The target is the UPF0223 protein SAR1071 from Staphylococcus aureus.

Target sequence: MEYEYPIDLDWSNEEMILVINFFNHVEKYYESGVTAGDFMDAYKRFKEIVPAKAEEKQIFNTFEKSSGYNSYKAVQDVKTHSEEQRVTAKK

Starting minibinder sequence: SEEERMEAHKEKILKRLVYSLYYLMGRIANEVLAENPNPEIEAVHDEADVKLKEWKEQAKDADIDELFEILQNMKDLHKEVKAAIAAILAQ

Structure prediction before any mutation:
């Protein structure tokens, strides 16, 4: 599905790409599953761009309005798994 | 091949970025006009929108190099629009 991704025009092209890449991992978590290590690597790079929790929450809410996916729940679930584990959203 | 898979992934992200930037720039334009009702500002945005729509269509069949060029053009246009509006408001 095509979604409008939350973008800040103050971000560099590389930063924009990394943010979209993180949300692509959230999509995979809900749709087909992700390797926990890959997901957490994408999240780490997202956090380097958006370190403040308040801004992260706003961006996650914006993406949830566009996609229906809860990025916060995805991050919390994946964190509880070892790097090699494949994780999919609970139905 | 792995190179083809990496190119396809980056190409997909870049197309999603162009799509997202188009709608973001449209929302920013609406906000500026709502705060500054002015036919000259509206004309600046209308002219910019023609270019933005064309780039969004071009992105559908663009390769990675073309997508980066489109992204740079969209960011350059954003700066040009901001400068033009600032000049109008300074009058």
């Amino acid at each position: 599905m095509e979604y409008e991704y939350p973008i800040d025009l103050d971000w560099s092209n590389e930063e924009m790409i990394l943010v979209i890449n993180f949300f692509n991992h959230v999509e995979k978590y809900y749709e087909s599953g992700v390797t926990a290590g890959d997901f957490m690597d994408a999240y780490k790079r997202f956090k380097e761009i958006v370190p403040a929790k308040a801004e992260e929450k706003q961006i996650f809410n914006t993406f949830e309005k566009s996609s229906g996916y809860n990025s916060y729940k995805a991050v919390q679930d994946v964190k509880t798994h070892s790097e090699e584990q494949r994780v999919t959203a609970k139905k | 091949s792995e190179e083809e898979r990496m190119e396809a992934h980056k190409e997909k992200i870049l197309k999603r970025l162009v799509y997202s930037l188009y709608y973001l720039m449209g929302r920013i334009a609406n906000e500026v006009l709502a705060e500054n009702p002015n036919p000259e500002i509206e004309a600046v945005h209308d002219e910019a929108d023609v270019k933005l729509k064309e780039w969004k269509e071009q992105a559908k069949d663009a390769d990675i190099d073309e997508l980066f060029e489109i992204l740079q053009n969209m960011k350059d246009l954003h700066k040009e629009v901001k400068a033009a509006i600032a000049a109008i408001l300074a009058q």

Every structure and every change in binding described here is a computed prediction, and none has been measured.

The first step changes binder R16, in helix 1, to glutamine. With R16->Q applied, predicted binding to the target is greatly enhanced. R16 hydrogen-bonds to target Y5 and N24, rests against Y5, and forms a salt bridge with target E27. Q16 gives up the salt bridge but retains the interactions with Y5 and N24, and it also lies against target I20. A likely reading is that the shorter, neutral amide satisfies the same polar partners while fitting more comfortably beside a hydrophobic side chain, and that this is worth more than the charge pair. Q16 is carried forward into the working design.

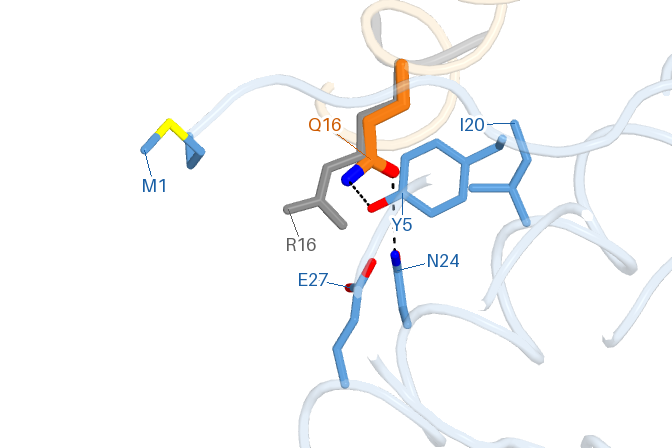
R16->Q with target M1, Y5, I20, N24 and E27, showing the old side chain in gray, the new one in orange and the target residues in blue. The close-ups each come from a single predicted structure, whose polar contacts are dashed; only those that persist from model to model count as bonds in the text.

The next step is E2->A, near the beginning of binder helix 1. In this binder, the change does not appreciably alter predicted binding. Neither the glutamate nor the alanine makes a lasting contact with the target, so removing the charge appears to take nothing from the interface. The working design keeps E2.

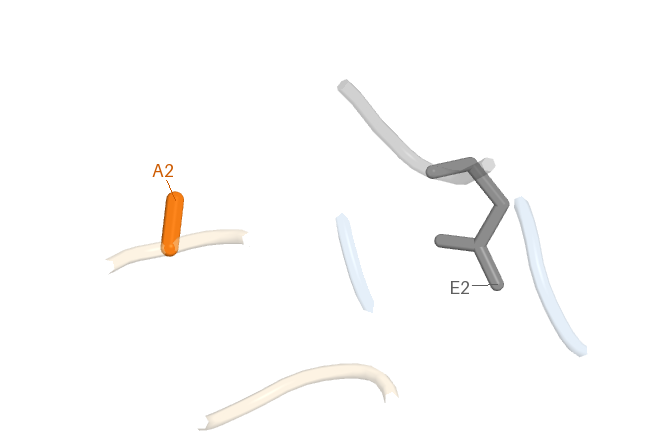
E2->A, with the old binder laid onto the new pose and no target residue near enough to draw.

Computed affinity for the target following L17->R in binder helix 1, with the working design as reference, decreases sharply. L17 sits against target I7, M16 and I20, a hydrophobic patch formed where a loop and a helix of the target come together. With arginine there, the binder can no longer be placed reliably on the target, so there are no new contacts to interpret. The probable cause is the cost of pushing a long, charged side chain into a nonpolar site that cannot replace the water it loses. L17 stays.

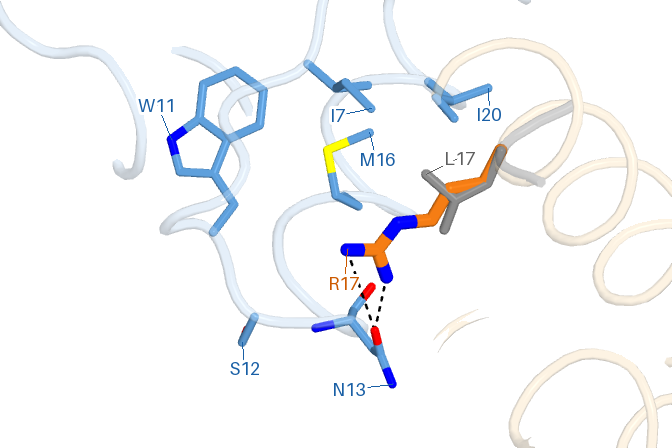
L17->R with target I7, W11, S12, N13, M16 and I20.

In the presence of V50->A, in binder helix 2, modelled binding appears unaffected. Position 50 does not consistently touch the target with either side chain. Trimming a valine can matter to how a helical bundle packs, but no such effect shows in the outcome here, and the working design retains V50.

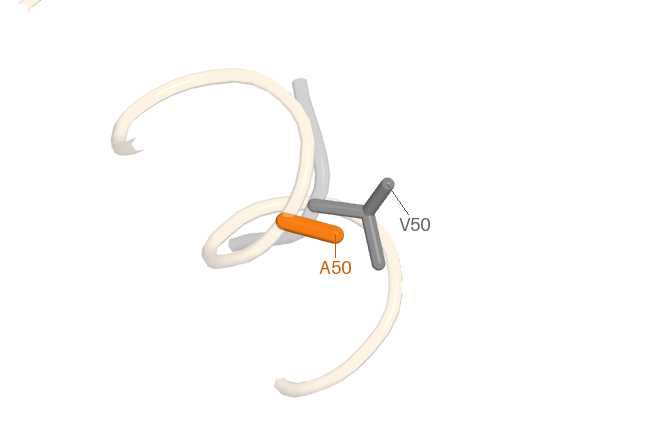
V50->A, with no target residue close enough to be shown.

The following step returns to binder position 16. With Q16->I applied, binding is expected to be greatly reduced. Isoleucine still lies against target Y5 and I20, but its hydrocarbon side chain cannot make the hydrogen bonds that glutamine makes to Y5 and N24. Losses also appear further along the helix: binder Y19 leaves target E4, and binder S20 loses its packing against target Y5 along with its hydrogen bond to that residue's backbone. This suggests that Q16 helps hold the target's N-terminal loop against helix 1. Q16 is kept.

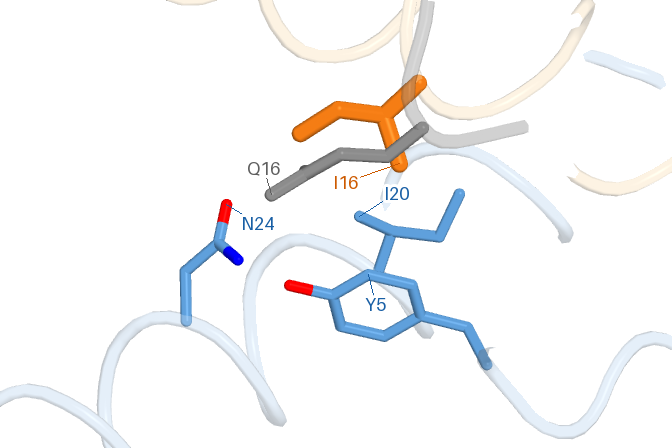
Q16->I with target Y5, I20 and N24.

In this binder, A43->E leaves predicted binding about where it was. The site is in helix 2, and neither residue has a stable partner on the target. The added negative charge is presumably too far from the interface to matter, even though the target carries many acidic residues. A43 remains in the working design.

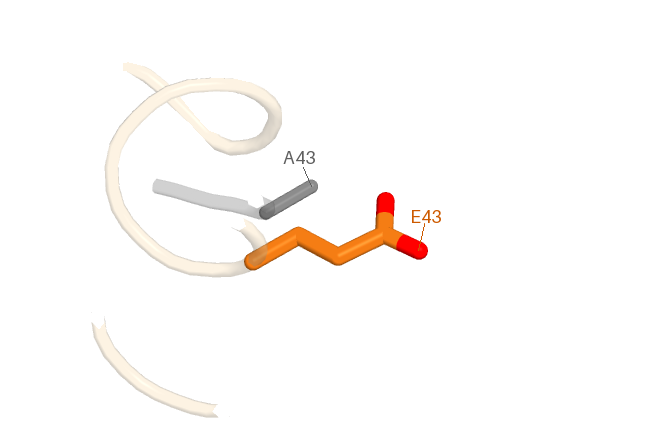
A43->E, with no target residue within drawing distance.

Predicted affinity following Y19->R in binder helix 1, relative to the working design, is maintained. The tyrosine lies along target E2, Y3 and E4 in the N-terminal loop. The arginine contacts only target E2, but forms a salt bridge with it. A broad aromatic contact seems to be traded about evenly for a local charge pair, and the change is not carried forward.

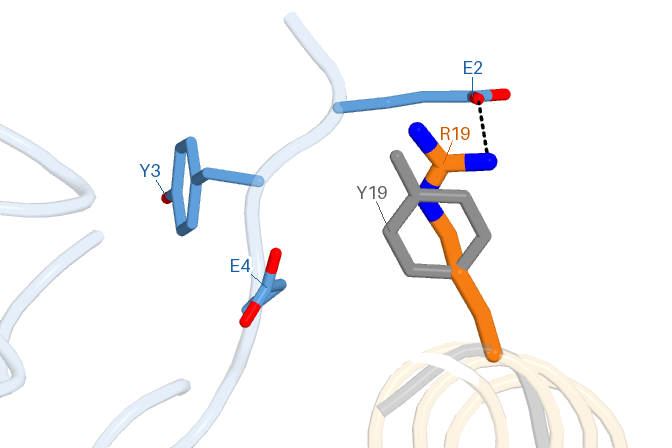
Y19->R with target E2, Y3 and E4.

In the presence of Q16->F, the binder's modelled hold on the target appears greatly diminished. The phenyl ring touches target Y5, I20 and N24, the same neighbours that glutamine has, but the hydrogen bonds to Y5 and N24 are gone. Binder Y19 also loses its contact with target E4. Reaching the same residues is apparently not enough when the side chain offers nothing to their polar groups. The working design keeps Q16.

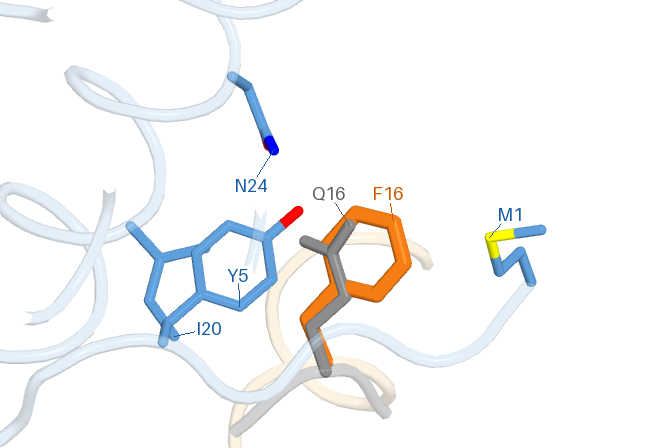
Q16->F with target M1, Y5, I20 and N24.

The next step reverses a charge early in binder helix 1. With R5->E applied, binding is predicted to be maintained. Although this helix supplies most of the interface, position 5 makes no persistent contact with the target as either arginine or glutamate, which probably explains why the sign of its charge matters so little. R5 stays.

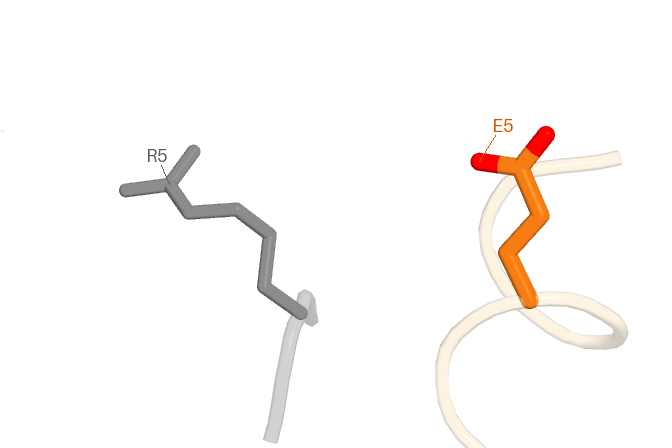
R5->E, with the old binder superimposed on the new pose and no target residue close enough to draw.

In this binder, L21->M in helix 1 makes little difference to computed binding. Leucine rests on target I7 and L9. Methionine keeps these contacts and extends to target M16, while binder S20 picks up a contact with target I7. The added contacts bring no clear benefit, perhaps because the more flexible methionine costs more to hold in place. The working design continues with L21.

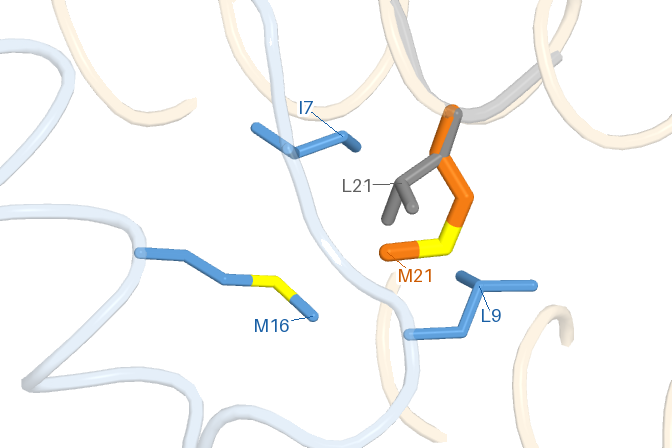
L21->M with target I7, L9 and M16.

Modelled affinity following I13->F in binder helix 1 falls far below that of the working design. I13 fits against I17, I20 and N21 on the target helix, and phenylalanine meets the same residues. The visible difference lies elsewhere, as binder F68 in helix 3 loses its contact with target I17. The larger, rigid ring may crowd a closely fitted site and hold the neighbouring surfaces apart. I13 is retained.

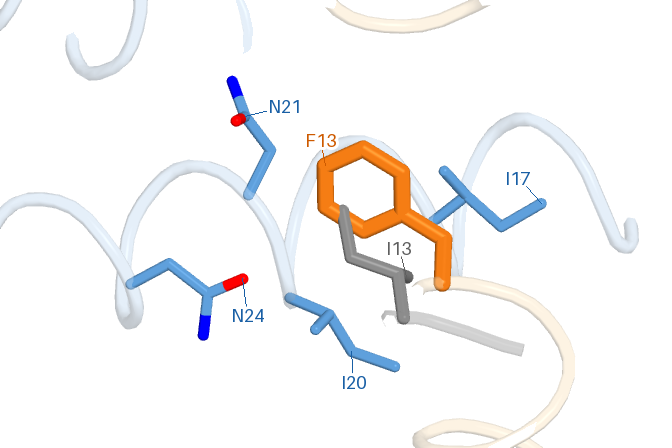
I13->F with target I17, I20, N21 and N24.

In the presence of Q16->V, predicted binding appears much weaker. Valine preserves the packing against target Y5 and I20 but forms no hydrogen bond to Y5 or N24, and binder Y19 again parts from target E4. Valine is small, so excess bulk cannot be the common explanation for the results with isoleucine, phenylalanine and valine. The missing polar group is the more plausible link. Q16 stays.

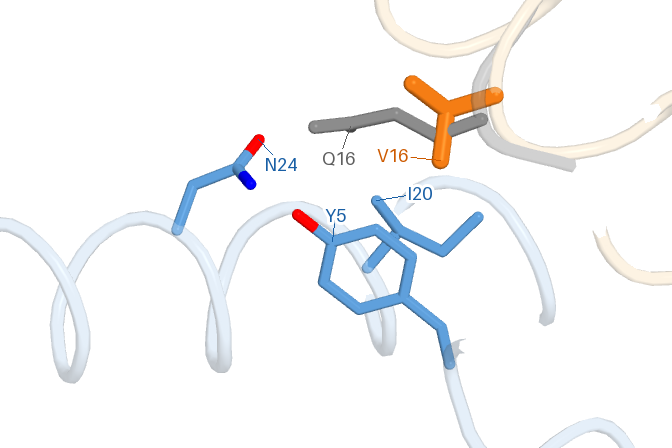
Q16->V with target Y5, I20 and N24.

With K10->L applied in binder helix 1, predicted binding to the target is enhanced. The lysine has no lasting contact with the target, whereas the leucine settles against target I17. That residue is already in contact with binder I13, L14 and F68, so the gain plausibly comes from extending an existing hydrophobic cluster and shielding more of I17 from water. Leucine is also well suited to a helix. L10 joins Q16 in the working design.

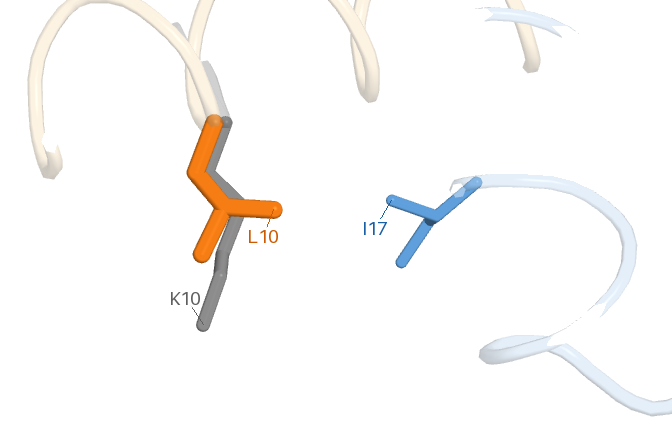
K10->L with target I17.

In this binder, now carrying L10, Y19->M does not noticeably alter expected binding. Here the tyrosine lies against target E2 and E4, and the methionine touches target M1 instead. Taken with the arginine result, this suggests that binder position 19 faces an accommodating end of the target chain, where quite different side chains can each find a partner. Y19 is kept.

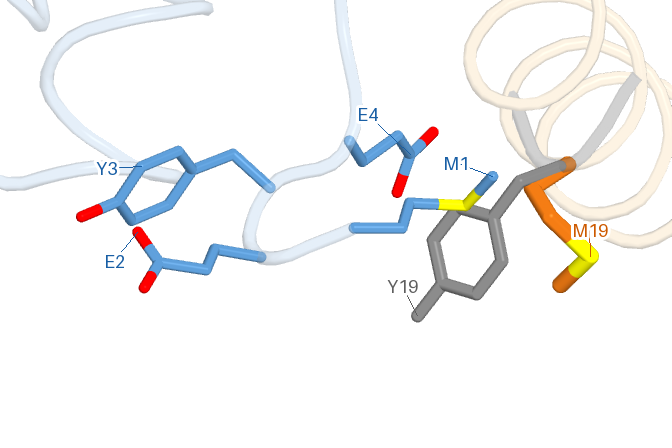
Y19->M with target M1, E2, Y3 and E4.

Computed affinity following L24->R in binder helix 1, compared with the working design, decreases. L24 covers target I7 and L9, while the arginine only grazes these residues and target E4, with no salt bridge to the latter. Binder S20 gains a contact with target I7, and binder L21 recovers contacts with I7 and L9 that it lacks in the current working design, but these evidently do not compensate. This part of the target loop seems to prefer a nonpolar cover, and L24 stays.

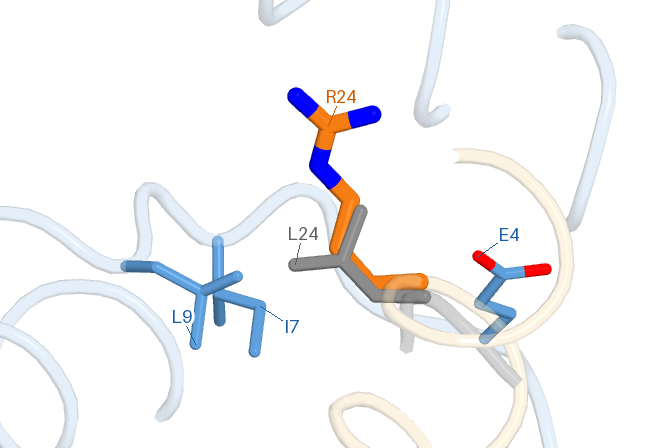
L24->R with target E4, I7 and L9.

The next step applies Q16->I to the working design that includes L10. In its presence, modelled binding appears greatly diminished, as it did before. Isoleucine keeps the packing against target Y5 and I20 and loses the hydrogen bonds to Y5 and N24. Binder S20 again loses both its packing and its backbone hydrogen bond at target Y5. Binder K75 gains a hydrogen bond to the backbone of target W11, but neither this nor L10 appears to make the glutamine dispensable. Q16 is retained.

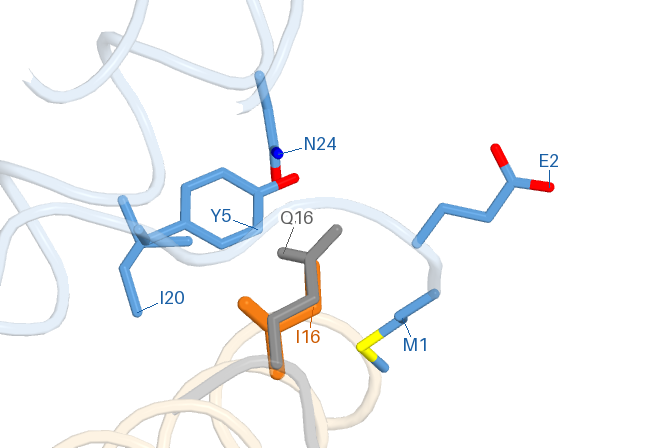
Q16->I with target M1, E2, Y5, I20 and N24.

The best design overall carries R16->Q/K10->L. It is predicted to bind far better than the starting design, and its interface is modelled with confidence.

Final sequence: SEEERMEAHLEKILKQLVYSLYYLMGRIANEVLAENPNPEIEAVHDEADVKLKEWKEQAKDADIDELFEILQNMKDLHKEVKAAIAAILAQ

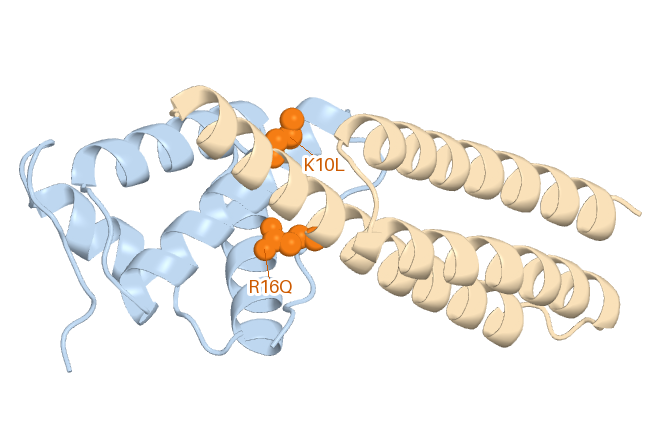
The whole final complex, with the target in pale blue, the binder in pale orange and the side chains changed by R16->Q/K10->L as orange spheres.

The predictions favor a binder whose helix 1 lays a mostly hydrophobic face across the target's N-terminal loop and the helix that follows it. Binder L10, I13 and L14, supported by F68, gather around target I17. Binder L17 occupies the patch formed by target I7, M16 and I20, and binder L24 covers target I7 and L9. Aliphatic side chains suit positions 10, 13, 17 and 24, and leucine and methionine do about equally well at 21. At binder position 16 the preference is for glutamine, a neutral side chain that hydrogen-bonds to target Y5 and N24 while packing against I20.

Around this core, the model has hydrogen bonds from binder H9 to target N21, from binder S20 to the backbone of target Y5, and from binder K75 to target N13. Binder Y23 and R27 meet target E4, the latter through a salt bridge, and binder H78 rests on target L9. These positions are not varied, so their individual worth is unknown. Binder position 19 tolerates tyrosine, arginine or methionine, and the changes tried at 2, 5, 43 and 50 make little difference. The predictions argue against arginine at 17 or 24, a bulky aromatic ring at 13, and either arginine or a nonpolar side chain in place of the glutamine at 16.